# Antibody Fv mutations against a bacterial Fe-S oxidoreductase

The target is a bacterial Fe-S oxidoreductase, possibly a single domain of it: MQLGTRWSVGATAPEAVPPAVRVAIASEEQILRDQQVDTTAWRWTLTWLERRPVVELDDGTTIRQHADGSISLTRPDPDDD

The starting Fv, numbered sequentially along each chain: VH: QVQLQESGPGLVKPSETLSLTCTVSGFSVSDYMVHWVRQAPGKGLEWLGVIDGSSDTDYNTPFTSRLTISVDTSKNQFSLKLSSVTAADTAVYYCARSNAIAFNHWGQGTLVTVSS VL: EIVLTQSPDFQSVTPKEKVTITCRASQSVDDFLHWYQQKPDQSPKLLIKHASMLQSGIPSRFSGSGSGTDFTLTINSLEAEDAATYYCQQTYDSPFTFGQGTKLEIK

Predicted starting complex, target first:
Amino acid sequence: MQLGTRWSVGATAPEAVPPAVRVAIASEEQILRDQQVDTTAWRWTLTWLERRPVVELDDGTTIRQHADGSISLTRPDPDDD
Amino acid sequence: QVQLQESGPGLVKPSETLSLTCTVSGFSVSDYMVHWVRQAPGKGLEWLGVIDGSSDTDYNTPFTSRLTISVDTSKNQFSLKLSSVTAADTAVYYCARSNAIAFNHWGQGTLVTVSS
Amino acid sequence: EIVLTQSPDFQSVTPKEKVTITCRASQSVDDFLHWYQQKPDQSPKLLIKHASMLQSGIPSRFSGSGSGTDFTLTINSLEAEDAATYYCQQTYDSPFTFGQGTKLEIK
């Protein structure tokens, strides 16, 4: 895995983030605003495995882009220990 | 419930290949990464490598020539093969899940002893 | 590779006291520093990610601080169940590495 980058919710995602992932980030941030979640201290983390981006929000929400270009979003487990 | 469980032979002879399986449940293997970590008796933790559901891998540098990590998504199984083992490879072997960075779920571990 | 050095290696502590464990990285890891607890004969458990973010289900007496090279895990008012070995881990750059561990025992 390659060196990661972090940025605050609401800030512009790094330029290296692919367009489809950038759209997914914006969509998730809109959901958080609509739900009035306090994200003041939350950040996104971008990492790379074999040149594929993995983006995680501090609550555990994860956005991945697959080899075919498709995007998956995974929400955090409700019963994390 | 998220679960990971390591399995494999507890005893391996020197120079042979150590082969372990991590069987997972409670999550989709395509959505997460699985790491292998080992711990020699009485010692600390050593990261071995990572794989995702698309078989992309990254290995710890000393292991790049001996270590293969693989995934079989149809069986919800991850595998580790470590060739040419010595007594220095005796350890408890763990598999652990991550989203991107931190390892938030771990298996119980399985002890592998390398002995003649 | 990035070396993490923990202090102390071992500490015997009276219940209800404050405990401080440090982790020093050989180069900056920003906030890509995580803390794990490992009780005897158990697998590690994630306590804190990104230096200071307490994980769900972890008691509030645990806290973390630091960035760059110097990090601290704090246990306010130690309880008997906190007897364990504590590891820091960096995920700033591959290979991911762990500190050597800090063992806490109860007096």
């Amino acid at each position: 895995m390659q060196l990661g980058t972090r940025w605050s919710v609401g800030a512009t995602a790094p330029e290296a983030v692919p367009p489809a992932v950038r759209v997914a980030i914006a969509s998730e941030e809109q959901i958080l605003r609509d739900q009035q979640v306090d994200t003041t201290a939350w950040r996104w983390t971008l990492t790379w495995l074999e040149r594929r981006p993995v983006v995680e929000l501090d609550d555990g929400t994860t956005i991945r882009q697959h080899a075919d270009g498709s995007i998956s979003l995974t929400r955090p487990d409700p019963d994390d220990d | 419930q998220v679960q990971l469980q390591e399995s494999g032979p507890g005893l391996v002879k020197p120079s042979e290949t150590l082969s372990l399986t991590c069987t997972v449940s409670g999550f989709s293997v395509s959505d997460y990464m699985v790491h292998w970590v080992r711990q020699a008796p009485g010692k600390g933790l050593e990261w071995l490598g990572v794989i995702d559901g698309s078989s992309d891998t990254d290995y710890n540098t000393p292991f790049t020539s001996r270590l293969t990590i693989s995934v079989d998504t149809s069986k919800n199984q991850f595998s580790l093969k470590l060739s040419s083992v010595t007594a220095a490879d005796t350890a408890v072997y763990y598999c652990a899940r991550s989203n991107a960075i931190a390892f938030n779920h771990w298996g119980q571990g399985t002890l592998v002893t390398v002995s003649s | 590779e990035i070396v993490l050095t923990q202090s102390p290696d071992f500490q015997s502590v009276t219940p209800k006291e404050k405990v401080t464990i440090t982790c020093r990285a050989s180069q900056s890891v920003d906030d890509f520093l995580h803390w794990y607890q490992q009780k005897p004969d158990q697998s590690p458990k994630l306590l804190i990610k990104h230096a200071s973010m307490l994980q769900s289900g972890i008691p509030s007496r645990f806290s973390g601080s630091g960035s760059g090279t110097d990090f601290t895990l704090t246990i306010n008012s130690l309880e008997a169940e906190d007897a364990a070995t504590y590891y820091c881990q960096q995920t700033y750059d591959s290979p991911f590495t762990f500190g050597q561990g800090t063992k806490l025992e109860i007096k």

All structures and binding outcomes described here come from computational predictions of the complex, and none has been measured.

## Round 1: light-chain S56->D

Light-chain S56->D leaves predicted binding essentially unchanged. The serine, in CDR-L2, only grazes target D81, and the aspartate does the same. An acid beside another acid could be repulsive, but this contact is probably too marginal for charge to matter. The starting design remains the parent sequence.

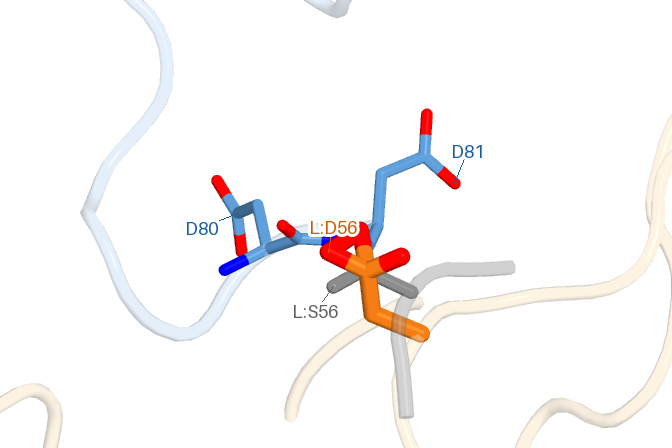
Light-chain S56->D near target D80 and D81, with the old side chain in gray, the new one in orange and target residues in blue. Dashes in these pictures mark polar contacts in a single prediction; the description keeps to bonds found in a majority of the models.

## Round 2: heavy-chain N99->A

Heavy-chain N99->A is computed to be about neutral. In CDR-H3, the asparagine lies against target E56 and hydrogen-bonds to it and to the backbone of target G60. Alanine gives these up, keeps the backbone hydrogen bond to target R64 and meets target T62. Elsewhere, heavy-chain M33, V50 and D58 lose contact with target M1, while light-chain F96 reaches target Q2. The contacts do not explain why these losses cost so little. The mutation is not kept.

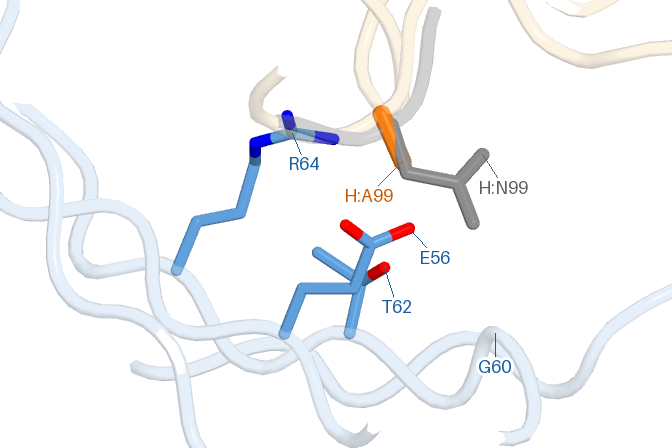
Heavy-chain N99->A with target E56, G60, T62 and R64.

## Round 3: heavy-chain A100->K

With heavy-chain A100->K, predicted binding is weaker. The CDR-H3 alanine rests against target E56, so lysine might seem well placed for a salt bridge. However, the lysine cannot be positioned reliably in the model, leaving its contacts unknown. One inference is that there is too little room for a long side chain, whatever its charge. Alanine stays.

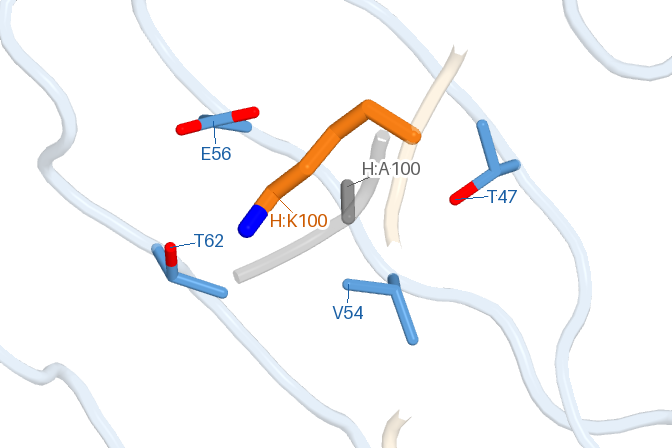
Heavy-chain A100->K with target T47, V54, E56 and T62.

## Round 4: heavy-chain A100->T

The heavy-chain A100->T variant is a far poorer predicted binder. Again, no trustworthy geometry emerges to compare with alanine's contact on target E56. Threonine is uncharged and fairly small, but it branches close to the backbone. Together with the lysine result, this suggests that added bulk crowds the site or disturbs the shape of CDR-H3. The parent sequence keeps alanine.

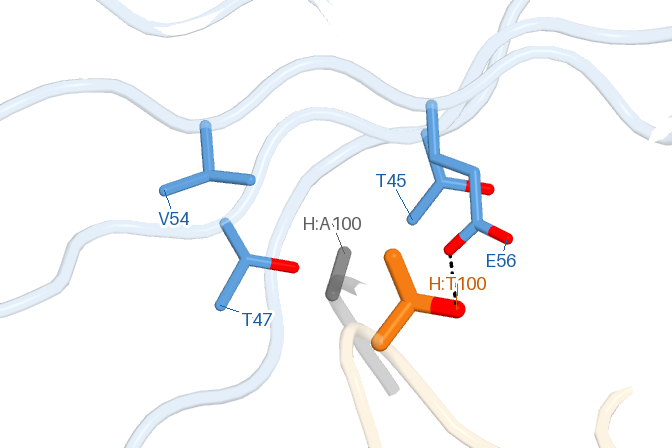
Heavy-chain A100->T with target T45, T47, V54 and E56.

## Round 5: heavy-chain M33->Q

Heavy-chain M33->Q is expected to have little effect on affinity. The CDR-H1 methionine contacts target M1 and V54, whereas glutamine leans on target L49, and heavy-chain A100 picks up the contact with target V54. This redistribution may be why a more polar side chain is tolerated on a hydrophobic patch. The parent sequence is unchanged.

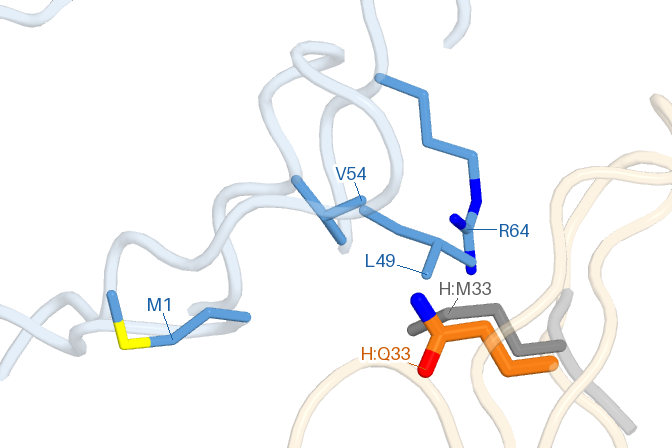
Heavy-chain M33->Q with target M1, L49, V54 and R64.

## Round 6: heavy-chain M33->W

Predicted binding holds about level with heavy-chain M33->W. Tryptophan retains methionine's contacts with target M1 and V54 and extends to target W48 and L49, but heavy-chain Y32 comes away from target T74. The gain and loss may offset each other. The position accepts quite different side chains without rewarding either replacement, and methionine is retained.

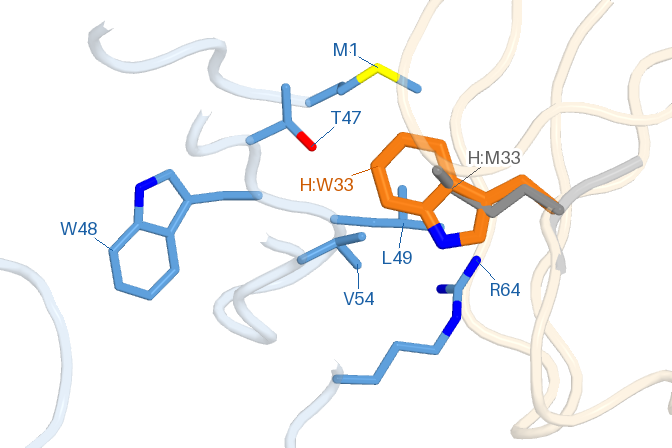
Heavy-chain M33->W with target M1, W48, L49, V54 and their neighbors.

## Round 7: light-chain D93->L

Light-chain D93->L gives a comparable predicted binder. The CDR-L3 aspartate only brushes target L3, while leucine settles against it in a chemically well-matched pairing. Hydrogen bonds also appear from heavy-chain S54 to target R52 and from light-chain S56 to target D79. Why these additions bring no benefit is unclear from the contacts, and the mutation is not carried forward.

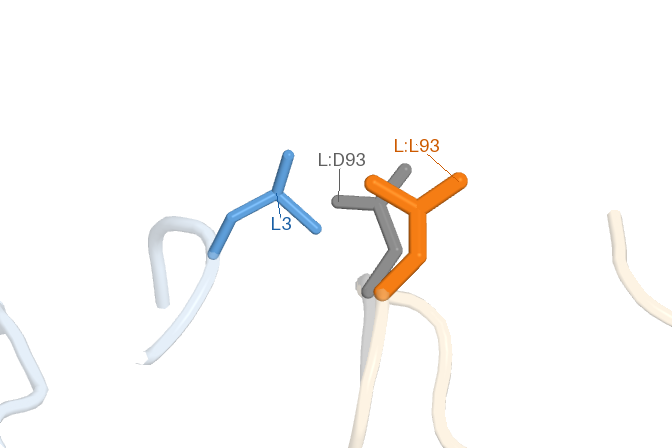
Light-chain D93->L with target L3.

## Round 8: heavy-chain S54->D

Heavy-chain S54->D is expected to enhance affinity. The CDR-H2 serine makes only glancing contact with target R52. Aspartate instead sits against target H66 and A67, hydrogen-bonding to the histidine and to the alanine's backbone. Elsewhere, heavy-chain N104 gains a hydrogen bond to target D80.

A carboxylate is a good hydrogen-bond acceptor, and the benefit plausibly comes from anchoring a loosely engaged position to these donors. No salt bridge from the new aspartate to target R52 appears. The mutation enters the parent sequence.

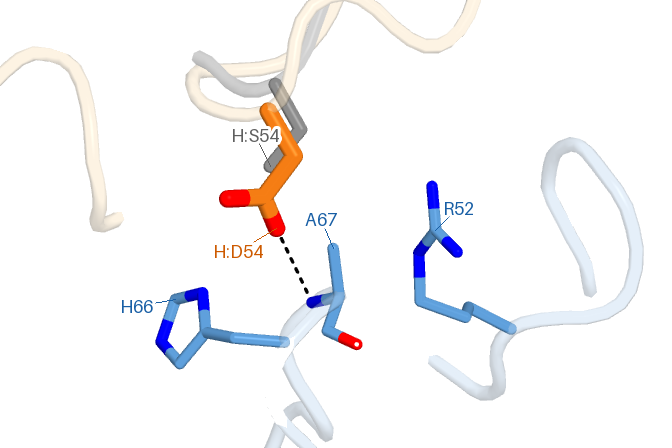
Heavy-chain S54->D with target R52, H66 and A67.

## Round 9: light-chain S56->G

Light-chain S56->G makes no appreciable difference to predicted binding. In the updated parent sequence, the serine lies against target D81 with a hydrogen bond between their backbones. Glycine has no lasting contact with the target. Heavy-chain N104 also loses its bond to target D80, while heavy-chain N99 gains contact with target T62. As with aspartate here, the result suggests that this position contributes little. Serine stays.

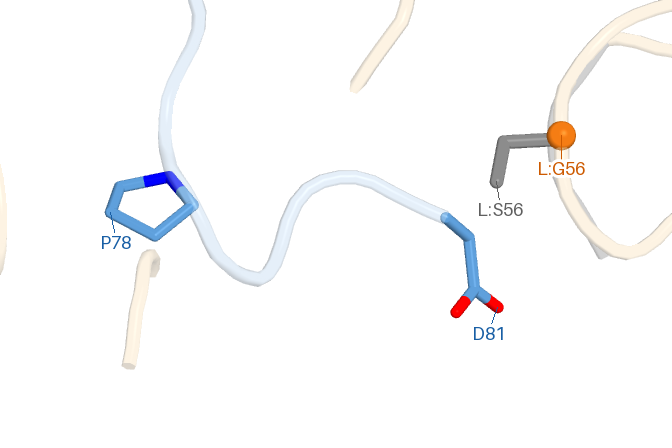
Light-chain S56->G with target P78 and D81.

## Round 10: heavy-chain D52->G

Heavy-chain D52->G is computed to be unfavorable. The CDR-H2 aspartate rests on target L49, which glycine scarcely reaches. Heavy-chain Y32 also loses target T74, although heavy-chain N99 gains target T62. Removing the side chain reduces packing and may loosen the loop that carries heavy-chain D54, and either effect could account for the decline. The parent sequence keeps aspartate.

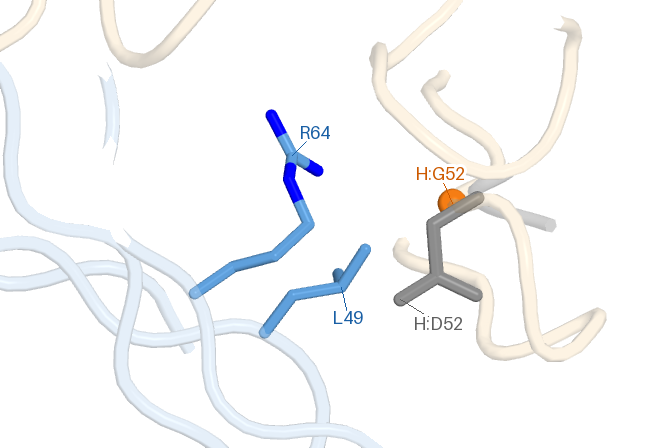
Heavy-chain D52->G with target L49 and R64.

## Round 11: heavy-chain S30->Y

With heavy-chain S30->Y, predicted binding is much the same. The CDR-H1 serine skims target R64 and H66, and tyrosine makes fuller contact with the histidine. Heavy-chain N99 gains target T62, while the bond from heavy-chain N104 to target D80 disappears. The aromatic contact may be too peripheral to add much, and the mutation is set aside.

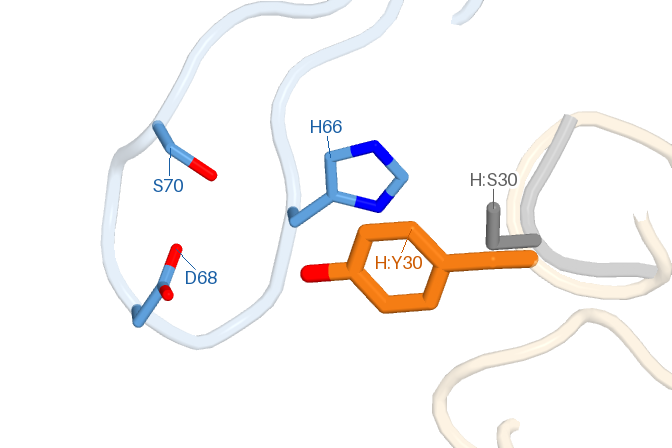
Heavy-chain S30->Y with target H66, D68 and S70.

## Round 12: heavy-chain R97->K

Heavy-chain R97->K is computed to be roughly neutral. This CDR-H3 arginine forms salt bridges with target D77 and D80, whereas lysine keeps the positive charge but makes only faint contact with D80. Those acids lie near the end of the target chain, where solvent exposure or mobility could make specific salt bridges worth little. Arginine remains in the parent sequence.

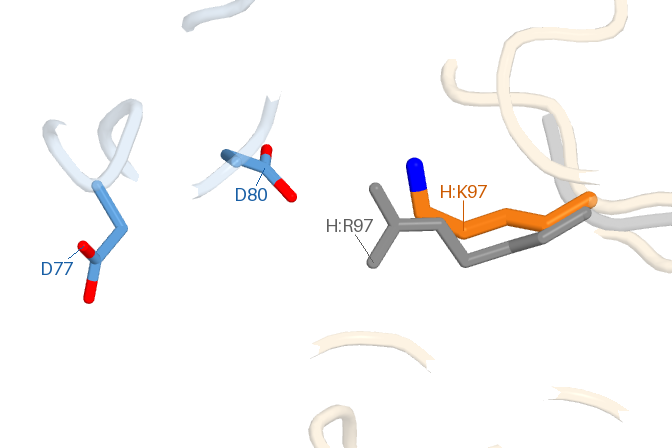
Heavy-chain R97->K with target D77 and D80.

## Round 13: light-chain F96->W

The light-chain F96->W variant is a better predicted binder. The CDR-L3 phenylalanine touches target M1 in the starting design but has no consistent target contact in the current parent sequence. Tryptophan lies against target M1, and light-chain Y92 gains a backbone-to-backbone hydrogen bond with target G4. The larger ring probably offers the methionine a broader hydrophobic surface and helps seat the target's N-terminal segment.

Heavy-chain R97 and N104 both lose their interactions with target D80, which again suggests that those count for little. The mutation is carried forward.

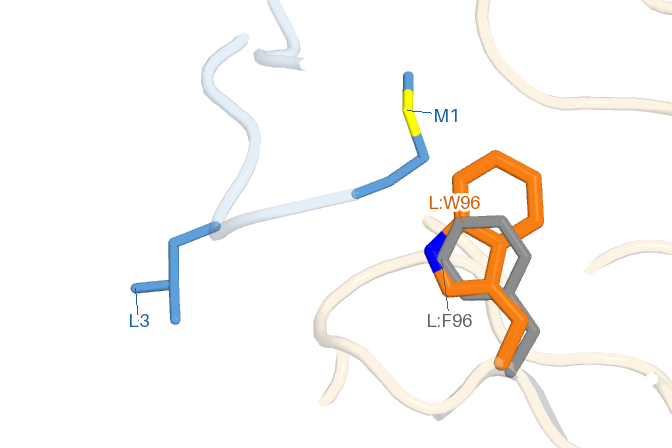
Light-chain F96->W with target M1 and L3.

## Round 14: heavy-chain D52->P

Heavy-chain D52->P is expected to reduce affinity sharply. Aspartate contacts target L49, but the proline variant yields no dependable placement, so its contacts cannot be compared. Proline restricts the backbone and removes an amide hydrogen, while glycine adds flexibility. Since both are computed to be unfavorable, the aspartate may help maintain the shape of CDR-H2. It stays in the parent sequence.

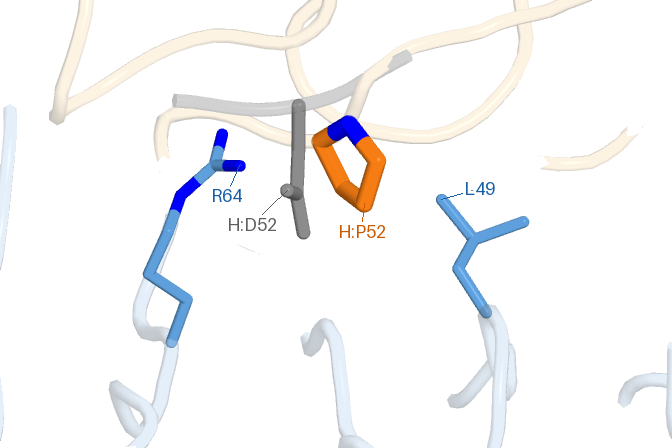
Heavy-chain D52->P with target L49 and R64.

## Round 15: heavy-chain I101->V

Predicted binding is stronger with heavy-chain I101->V. At this CDR-H3 position, both isoleucine and valine sit against target T45 and T47, so the contacts alone do not explain the improvement. Valine keeps the branched, hydrophobic character with one carbon fewer, and it may fit more comfortably against the strand carrying these threonines. The mutation joins the parent sequence.

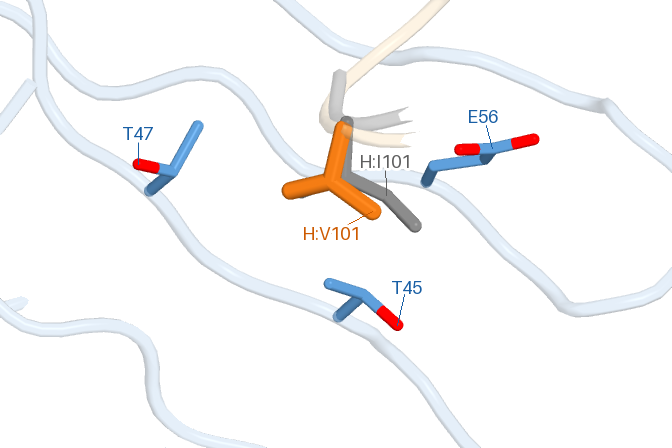
Heavy-chain I101->V with target T45, T47 and E56.

## Round 16: heavy-chain A102->Y

Heavy-chain A102->Y leaves expected affinity about where it is. The CDR-H3 alanine has no persistent target contact, while tyrosine reaches target E56 and hydrogen-bonds to it. That glutamate, however, loses its hydrogen bond to the heavy-chain A100 backbone and its salt bridge with light-chain K49. Heavy-chain H105 also shifts its hydrogen bond from target D80 to D77. Tyrosine appears mainly to exchange interactions, and it is not adopted.

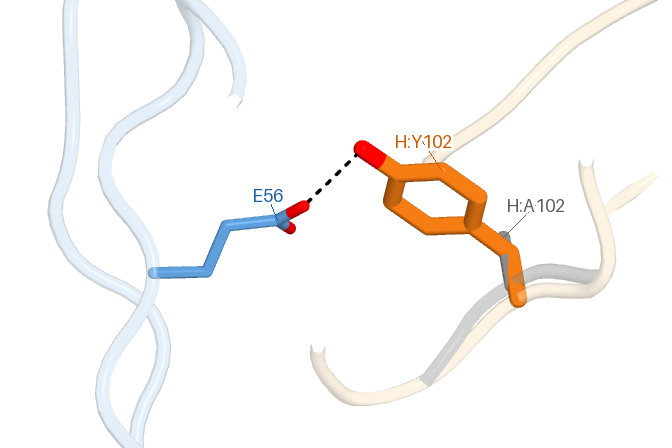
Heavy-chain A102->Y with target E56.

## The resulting design

The best design combines heavy-chain S54->D + heavy-chain I101->V + light-chain F96->W. It is a far better predicted binder than the starting Fv, and its interface is modelled with confidence.

Its sequence is: VH: QVQLQESGPGLVKPSETLSLTCTVSGFSVSDYMVHWVRQAPGKGLEWLGVIDGDSDTDYNTPFTSRLTISVDTSKNQFSLKLSSVTAADTAVYYCARSNAVAFNHWGQGTLVTVSS VL: EIVLTQSPDFQSVTPKEKVTITCRASQSVDDFLHWYQQKPDQSPKLLIKHASMLQSGIPSRFSGSGSGTDFTLTINSLEAEDAATYYCQQTYDSPWTFGQGTKLEIK

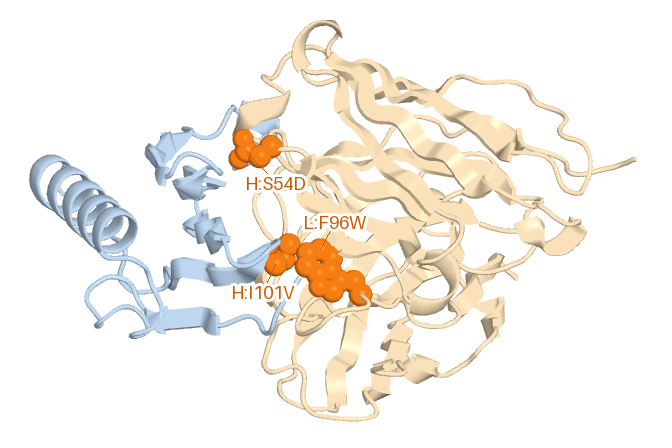
The whole final complex, with the target in pale blue, the binder in pale orange and the side chains of heavy-chain D54, heavy-chain V101 and light-chain W96 as orange spheres.

## What the target wants from a binder

The predictions favor compact CDR-H3 side chains against target T45, T47 and E56. Alanine is preferred at heavy-chain position 100, where lysine and especially threonine are best avoided, and valine is preferred to isoleucine at position 101.

In CDR-H2, they favor aspartate at heavy-chain position 54 for hydrogen bonding to target H66 and A67. They also favor retaining heavy-chain D52 beside target L49, avoiding glycine and above all proline. At the target's N-terminus, the preference is for a large aromatic side chain, with tryptophan at light-chain position 96 against target M1.

The modelled interface also includes light-chain D31, F32 and H50 around target R6, and a salt bridge from heavy-chain D56 to target R52, although no mutation tests their importance. The substitutions tried at heavy-chain positions 30, 33, 97, 99 and 102 and light-chain positions 56 and 93 change predicted binding little. Extra contacts alone are therefore a poor guide, particularly along the target's acidic tail. The predictions favor a close fit on the central strands, flanked by hydrogen bonds at target H66 and A67 and aromatic contact with target M1.